Designing a minibinder against a CzcE family protein

The target is a CzcE family metal-binding protein from an Oxalobacteraceae bacterium.

Target sequence: MAVDKETQALLSSRVKEPFGTTAPEAAAQRTITITPTTKYVNVERWEVVRFLVDGKSFTWNFYTLGTPIFEMAAIAPKDINVGKVVVYVQKPYFDPTLDS

Starting binder sequence: MEKELKRFKKLWNEIDKDDTDSVIAVLSLMIMFPVRQIRKHPQYAKIAKKLYNKLERLMEEGEKYFDKGDKKKIEKLFKEFEKEIKNFIKEVNQ

Predicted complex (target, then binder):
Amino acid sequence: MAVDKETQALLSSRVKEPFGTTAPEAAAQRTITITPTTKYVNVERWEVVRFLVDGKSFTWNFYTLGTPIFEMAAIAPKDINVGKVVVYVQKPYFDPTLDS
Amino acid sequence: MEKELKRFKKLWNEIDKDDTDSVIAVLSLMIMFPVRQIRKHPQYAKIAKKLYNKLERLMEEGEKYFDKGDKKKIEKLFKEFEKEIKNFIKEVNQ
Repeated sequence: MAVDKETQALLSSRVKEPFGTTAPEAAAQRTITITPTTKYVNVERWEVVRFLVDGKSFTWNFYTLGTPIFEMAAIAPKDINVGKVVVYVQKPYFDPTLDS
Repeated sequence: MEKELKRFKKLWNEIDKDDTDSVIAVLSLMIMFPVRQIRKHPQYAKIAKKLYNKLERLMEEGEKYFDKGDKKKIEKLFKEFEKEIKNFIKEVNQ
């Protein structure tokens, strides 16, 4: 019984973990404004971003498993309507000459 | 660079260490530090990538400490991040 509950809690936590975690606003590195015409956002893995949506905001840390593509609604608070905006998480960009 | 390191230390001192999301957020900011340096100073790109790779590995090794709330290991992880950033700053300022 207790083992099953703990297993369920771990599974629920892992669902959130693929797309990152919440983050304090003070940690945000930049703000992206979401409008009705916004279709996609590009972010980098490890980025902490504040999203401004119709006078409301939430802050997210893209502490993701790999570089997923997902709908922003999966991470937005339920009182913030982000529509069908798609998030593209990318590897941090380094100059191509880094390979020597 | 020194100003950014001071900001990371300030944020670390201000956050609630019992709040795992806040701890992870500060460490994530520190992982992105070398990425931002490349954009400002492309001549340091190679050494900055080495720093990024090291911090990424340390973060992945430390993930088990976040779930358990192991504050001693989490504080040690921050100190290692800080040390690596200090070493980078010293190397580029030579």

Every structure and effect described here is computed by a predictive model rather than measured.

The first step changes the binder's third helix with E63D. The predicted outcome for binding is a decline. Like the glutamate, the aspartate lies against target Y63 and hydrogen-bonds to it, so these contacts do not explain the loss. The shorter side chain may simply place its charge less well.

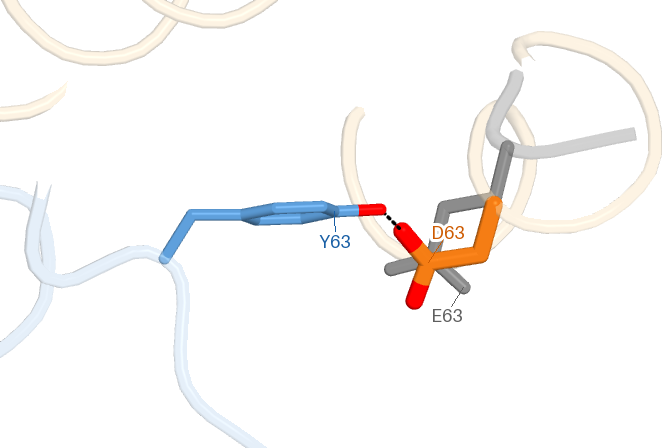
Close-up of E63D beside target Y63, with the old side chain in gray, the new one in orange and the target in blue. These views use one predicted model apiece and draw its polar contacts as dashes; the description keeps to bonds found in a majority of the models.

According to the prediction, R7L/M32Q makes the binder worse at holding the target. In helix 1, binder R7 hydrogen-bonds to the backbone of target A26, while leucine finds no lasting partner. In helix 2, glutamine trades methionine's contact with target P92 for Q29 and E47, stays against W46, and hydrogen-bonds to E44 and the R45 backbone. Either mutation could be responsible, and the new polar bonds do not rescue the pair.

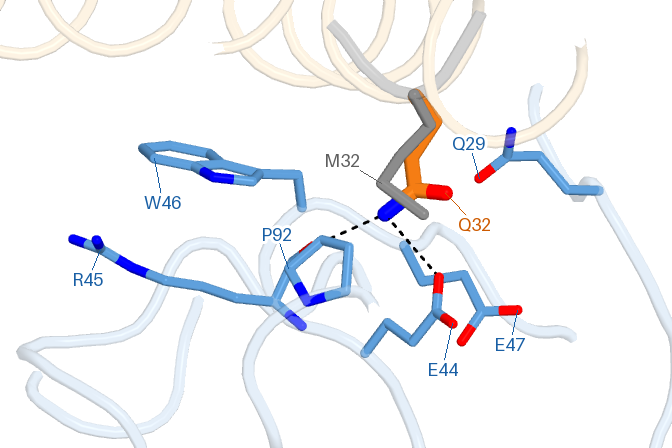
Close-up of M32Q with target Q29, E44, R45, W46, E47 and P92.

It would seem that E63L leaves predicted affinity lower. Leucine still rests on target Y63 and also reaches target L10, but it cannot form the glutamate's hydrogen bond. Added nonpolar contact appears to be a poor substitute for the acidic group.

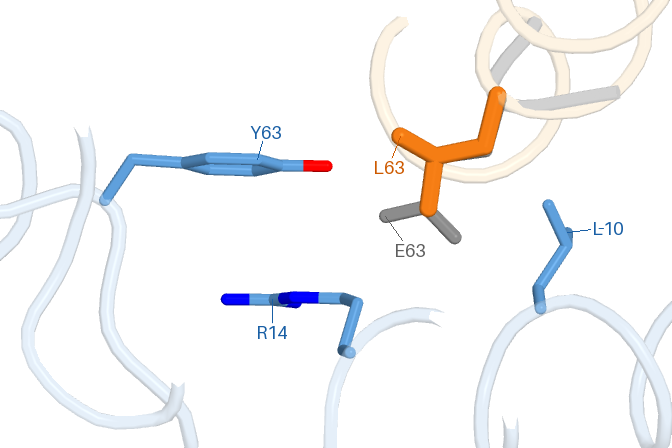
Close-up of E63L with target L10, R14 and Y63, the old binder laid onto the new pose.

The computed effect of R39M, in helix 2, is about neutral. Methionine gives up the salt bridge to target E44 and makes no stable contact of its own. Binder R36, however, now pairs with target E44 and E47, which probably makes up for the missing charge.

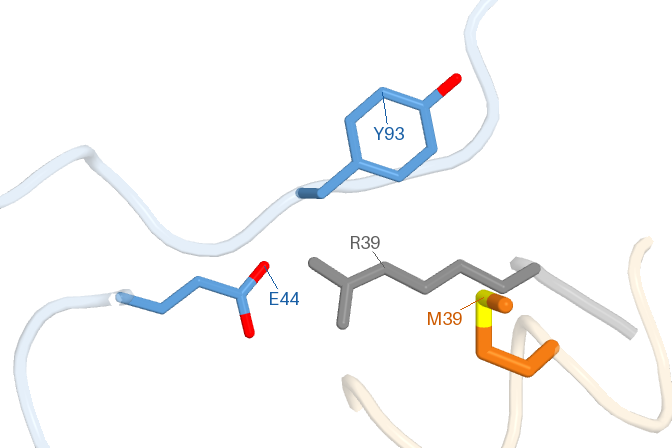
Close-up of R39M with target E44 and Y93.

Against the best design so far, still the starting one, the E63W variant loses on predicted affinity. Tryptophan lies against target R14 and Y63 without the hydrogen bond, and helix 2 loses contacts with target P24 and V48. With aspartate, leucine and tryptophan all falling short, binder position 63 seems to need both the reach and the charge of glutamate.

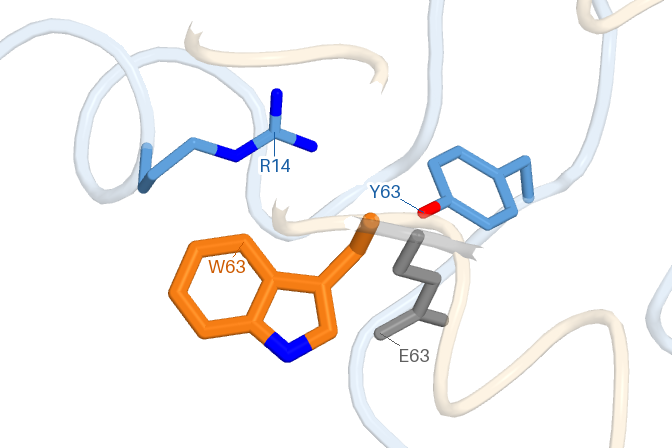
Close-up of E63W with target R14 and Y63.

The thing to know about S28E/V35I is that it greatly weakens the modelled interaction. Beforehand, in helix 2, binder S28 sits against target W46 and hydrogen-bonds to N61, while binder V35 rests on target P92 and F94. The variant cannot be placed reliably, so its contacts are unknown. A long, charged residue may not fit the serine's space, although the isoleucine could also contribute.

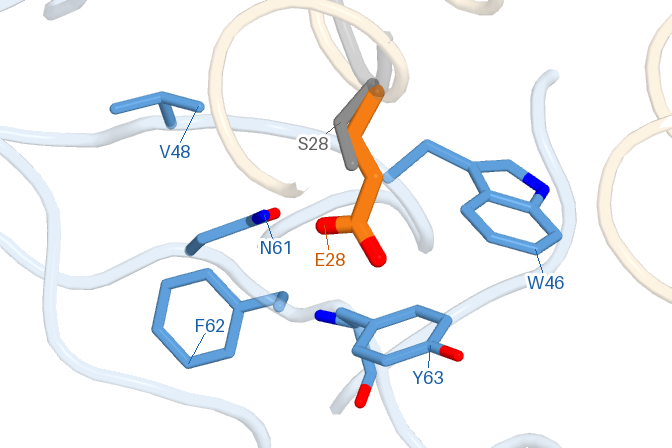
Close-up of S28E with target W46, V48, N61, F62 and Y63, the variant laid onto the earlier design's pose.

The next step brings S28Y/I38L to the same helix, and the predicted outcome is a steep decline. Again the binding arrangement is too uncertain to interpret, including whether leucine keeps the contact of binder I38 with target F94. Both pairs enlarge binder S28, which points to crowding there, though neither isolates that mutation.

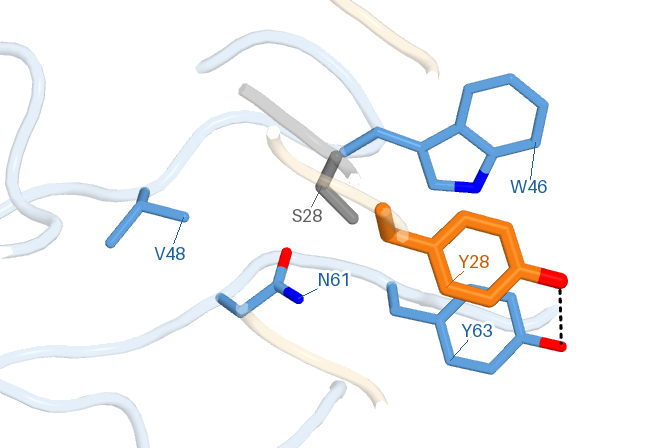
Close-up of S28Y with target W46, V48, N61 and Y63.

By the prediction, S22A/I24R, in helix 2, makes the binder little better or worse at holding the target. Alanine touches target P24 as serine does. Arginine keeps isoleucine's contact with target Y63, plausibly through its long carbon chain, and adds a backbone hydrogen bond with target N61. The pair is tolerated but not kept.

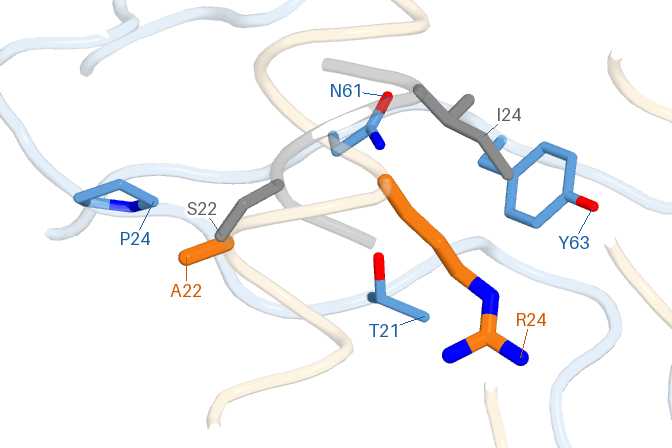
Close-up of S22A/I24R with target T21, P24, N61 and Y63.

It appears that D21V leaves predicted affinity far lower. Binder D21, early in helix 2, nestles against target T22 and hydrogen-bonds to it. Valine only grazes target T22, A23 and P24, and the binder also loses its hold on P24 through S22 and on V48 through L29. The polar bond likely helps seat this end of the helix against the target loop.

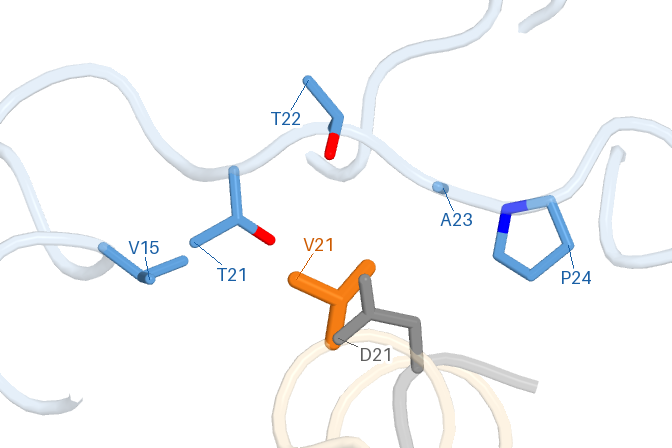
Close-up of D21V with target V15, T21, T22, A23 and P24.

The modelled effect of L29E, in helix 2, is positive. Leucine touches target A27, Q29 and V48, whereas glutamate keeps only V48 and hydrogen-bonds to its backbone. Binder A25 also settles against target A23 and P24. The gain may come from satisfying a backbone group on the target strand, or from a better seating of the helix. This variant becomes the best design so far.

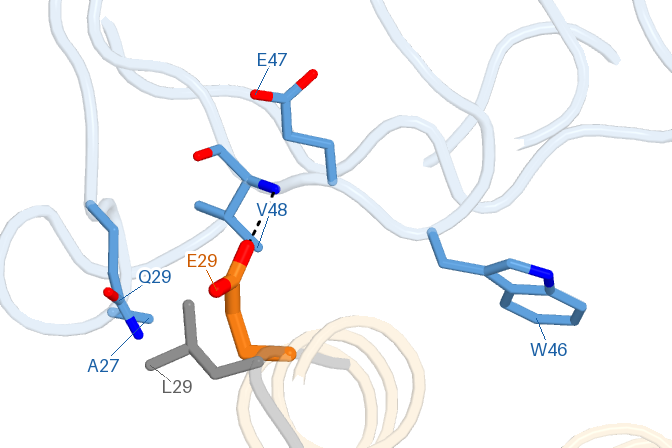
Close-up of L29E with target A27, Q29, W46, E47 and V48.

Against that design, the P34A variant wins on predicted affinity and is carried forward. Neither residue keeps up a contact with the target, so the effect is presumably indirect. Proline lacks a backbone amide hydrogen and tends to bend a helix, and alanine may let helix 2 take a more regular shape. In helix 3, binder K46 and K49 now reach target L98, and K49 also meets D99, while a few contacts elsewhere lapse.

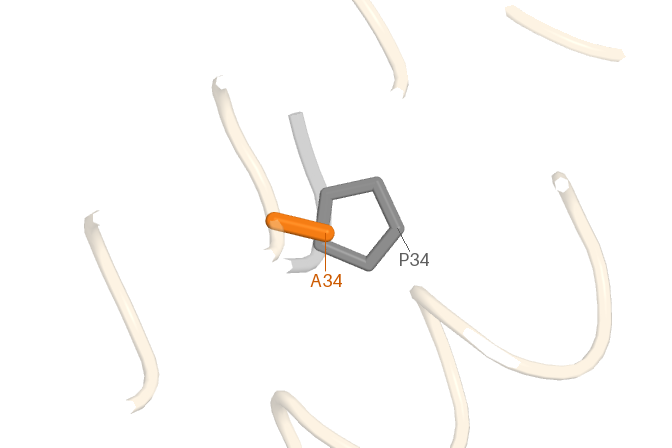
Close-up of P34A, with no target residue near enough to be drawn.

The point about D21N/E29R is that it leaves the predicted interaction much as it was, so it is not kept. Asparagine preserves the aspartate's contact with target T21 and its hydrogen bond to T22, suggesting that the bond matters more than the charge. Arginine swaps the bond to the target V48 backbone for bonds to the backbones of target A27 and A28, while lying along target A27, Q29 and V48. Unless the mutations offset each other, binder position 29 accepts either charge.

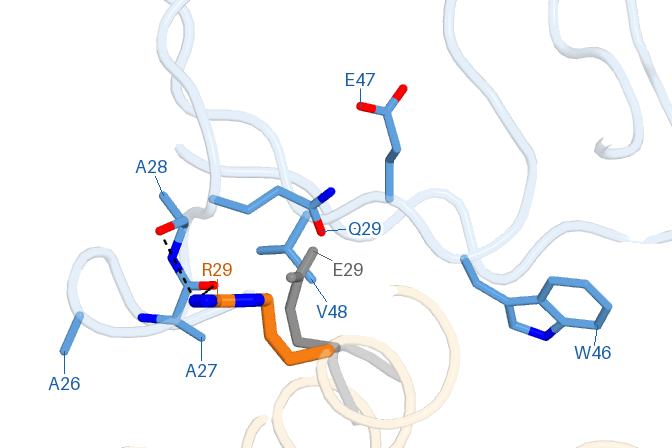
Close-up of E29R with target A26, A27, A28, Q29, W46, E47 and V48.

Another step alters helix 2 with V23Q/E29V. The predicted outcome is an improvement, and both mutations are carried forward. Binder position 23 has no persistent target contact before or after. Valine gives up glutamate's backbone bond and touches target A27, Q29 and V48, as the original leucine does. Binder L11 gains contact with target A27, and binder F66 with target Y63. A compact side chain may let the surfaces fit more closely, but the credit cannot be divided between the mutations.

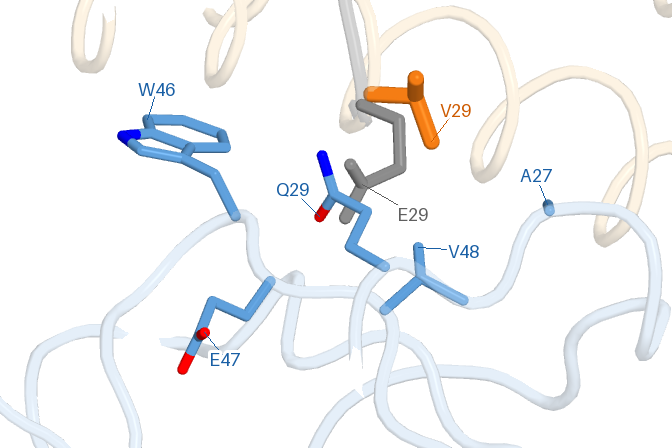
Close-up of E29V with target A27, Q29, W46, E47 and V48.

According to the model, S28T/I31M leaves the binder about as good at holding the target, and it is not kept. Threonine retains serine's contact with target W46 and its hydrogen bond to N61, and also touches target V48, which binder V29 loses. Methionine lies on target W46 as isoleucine does. The result fits the idea that binder position 28 suits a small side chain with a hydroxyl.

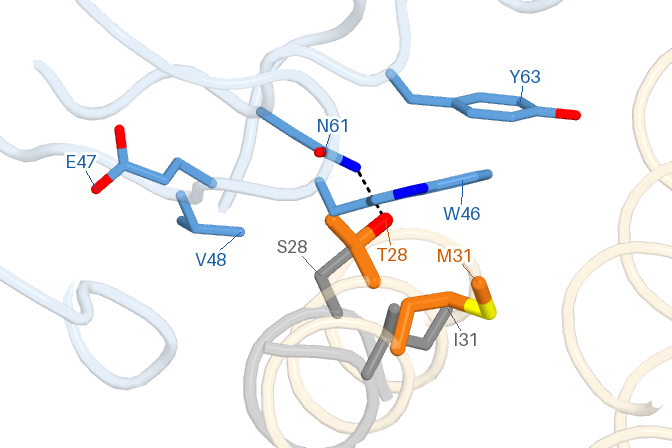
Close-up of S28T/I31M with target W46, E47, V48, N61 and Y63.

It would seem that D67S, in helix 3, leaves predicted affinity roughly where it was. Aspartate only brushes the target loop from S13 to K16, while serine rests against V15. This peripheral contact appears to add little, and the best design so far is unchanged.

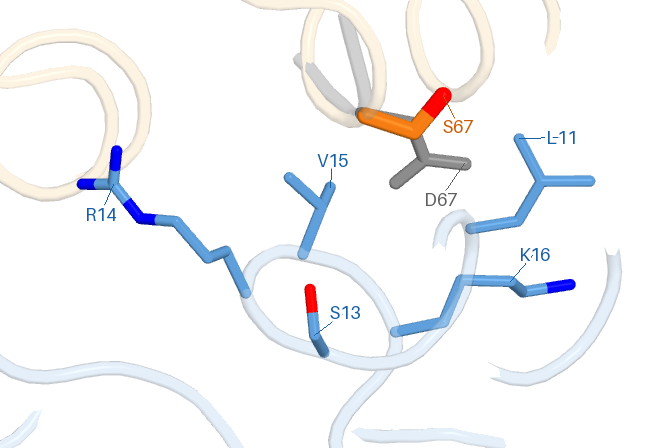
Close-up of D67S with target L11, S13, R14, V15 and K16.

The computed effect of A25R, in helix 2, is strongly negative. Alanine fits against target A23, whereas arginine lies on P24. Binder L11 loses target A26 and A27, and binder D21 loses its hydrogen bond to target T22. The large side chain probably pries this region apart, and a new salt bridge from binder E56 to target K91 does not compensate.

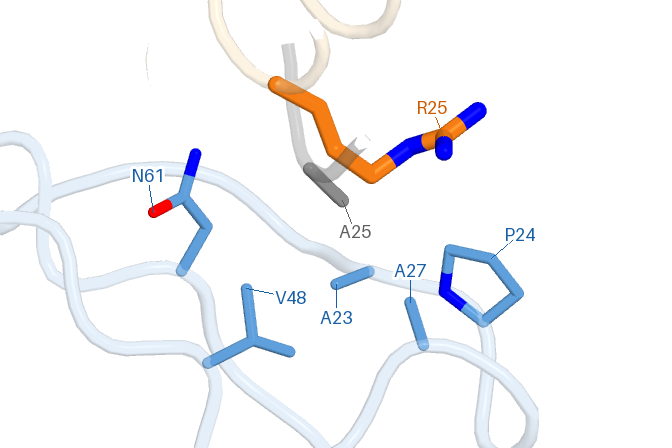
Close-up of A25R with target A23, P24, A27, V48 and N61.

Against the best design so far, the R39I variant loses on predicted affinity. The salt bridge to target E44 disappears, and isoleucine scarcely reaches target F94. Unlike with R39M, tried on the starting design, binder R36 forms no replacement bridges. Together the results suggest that E44 needs a positive partner, which need not come from position 39.

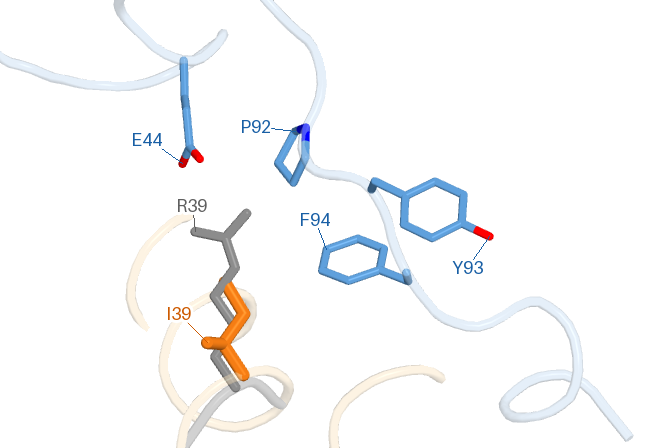
Close-up of R39I with target E44, P92, Y93 and F94.

The best design overall carries V23Q/L29V/P34A. It is predicted to bind far better than the starting design, with a confidently modelled interface.

Final binder sequence: MEKELKRFKKLWNEIDKDDTDSQIAVLSVMIMFAVRQIRKHPQYAKIAKKLYNKLERLMEEGEKYFDKGDKKKIEKLFKEFEKEIKNFIKEVNQ

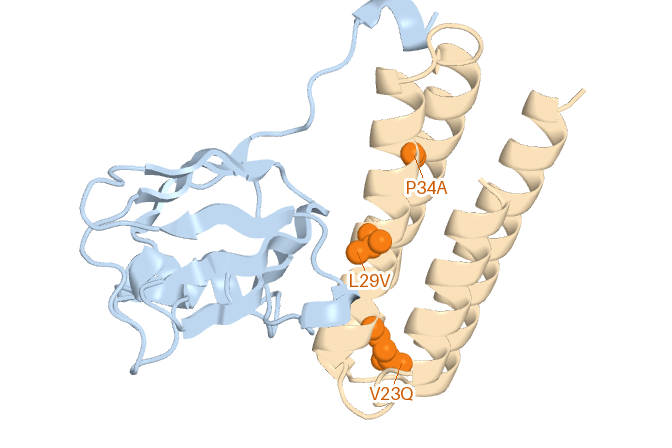
The whole final complex, with the target in pale blue, the binder in pale orange and the side chains that differ from the start as orange spheres.

The predictions favor a binder whose second and third helices cover the target's aromatic residues with largely nonpolar side chains. In the final model, binder I31, M32 and M59 surround target W46, and binder Y52 hydrogen-bonds to it. Binder I24, M59 and F66 meet target Y63, while binder V35, I38 and Y52 meet target F94.

Around these contacts, the predictions favor a hydrogen-bonding residue at binder position 21 for target T22, a small one at 25 against target A23, and serine or threonine at 28 for target N61. Position 29 accepts varied chemistry, with valine in the best design. Target E44 appears to want a nearby arginine, and binder position 63 does best with glutamate, which in the final model forms a salt bridge with target R14. The features to avoid are bulk at binder position 25 and probably 28, a nonpolar residue at 21, a shortened or nonpolar one at 63, and proline at 34 within the main binding helix.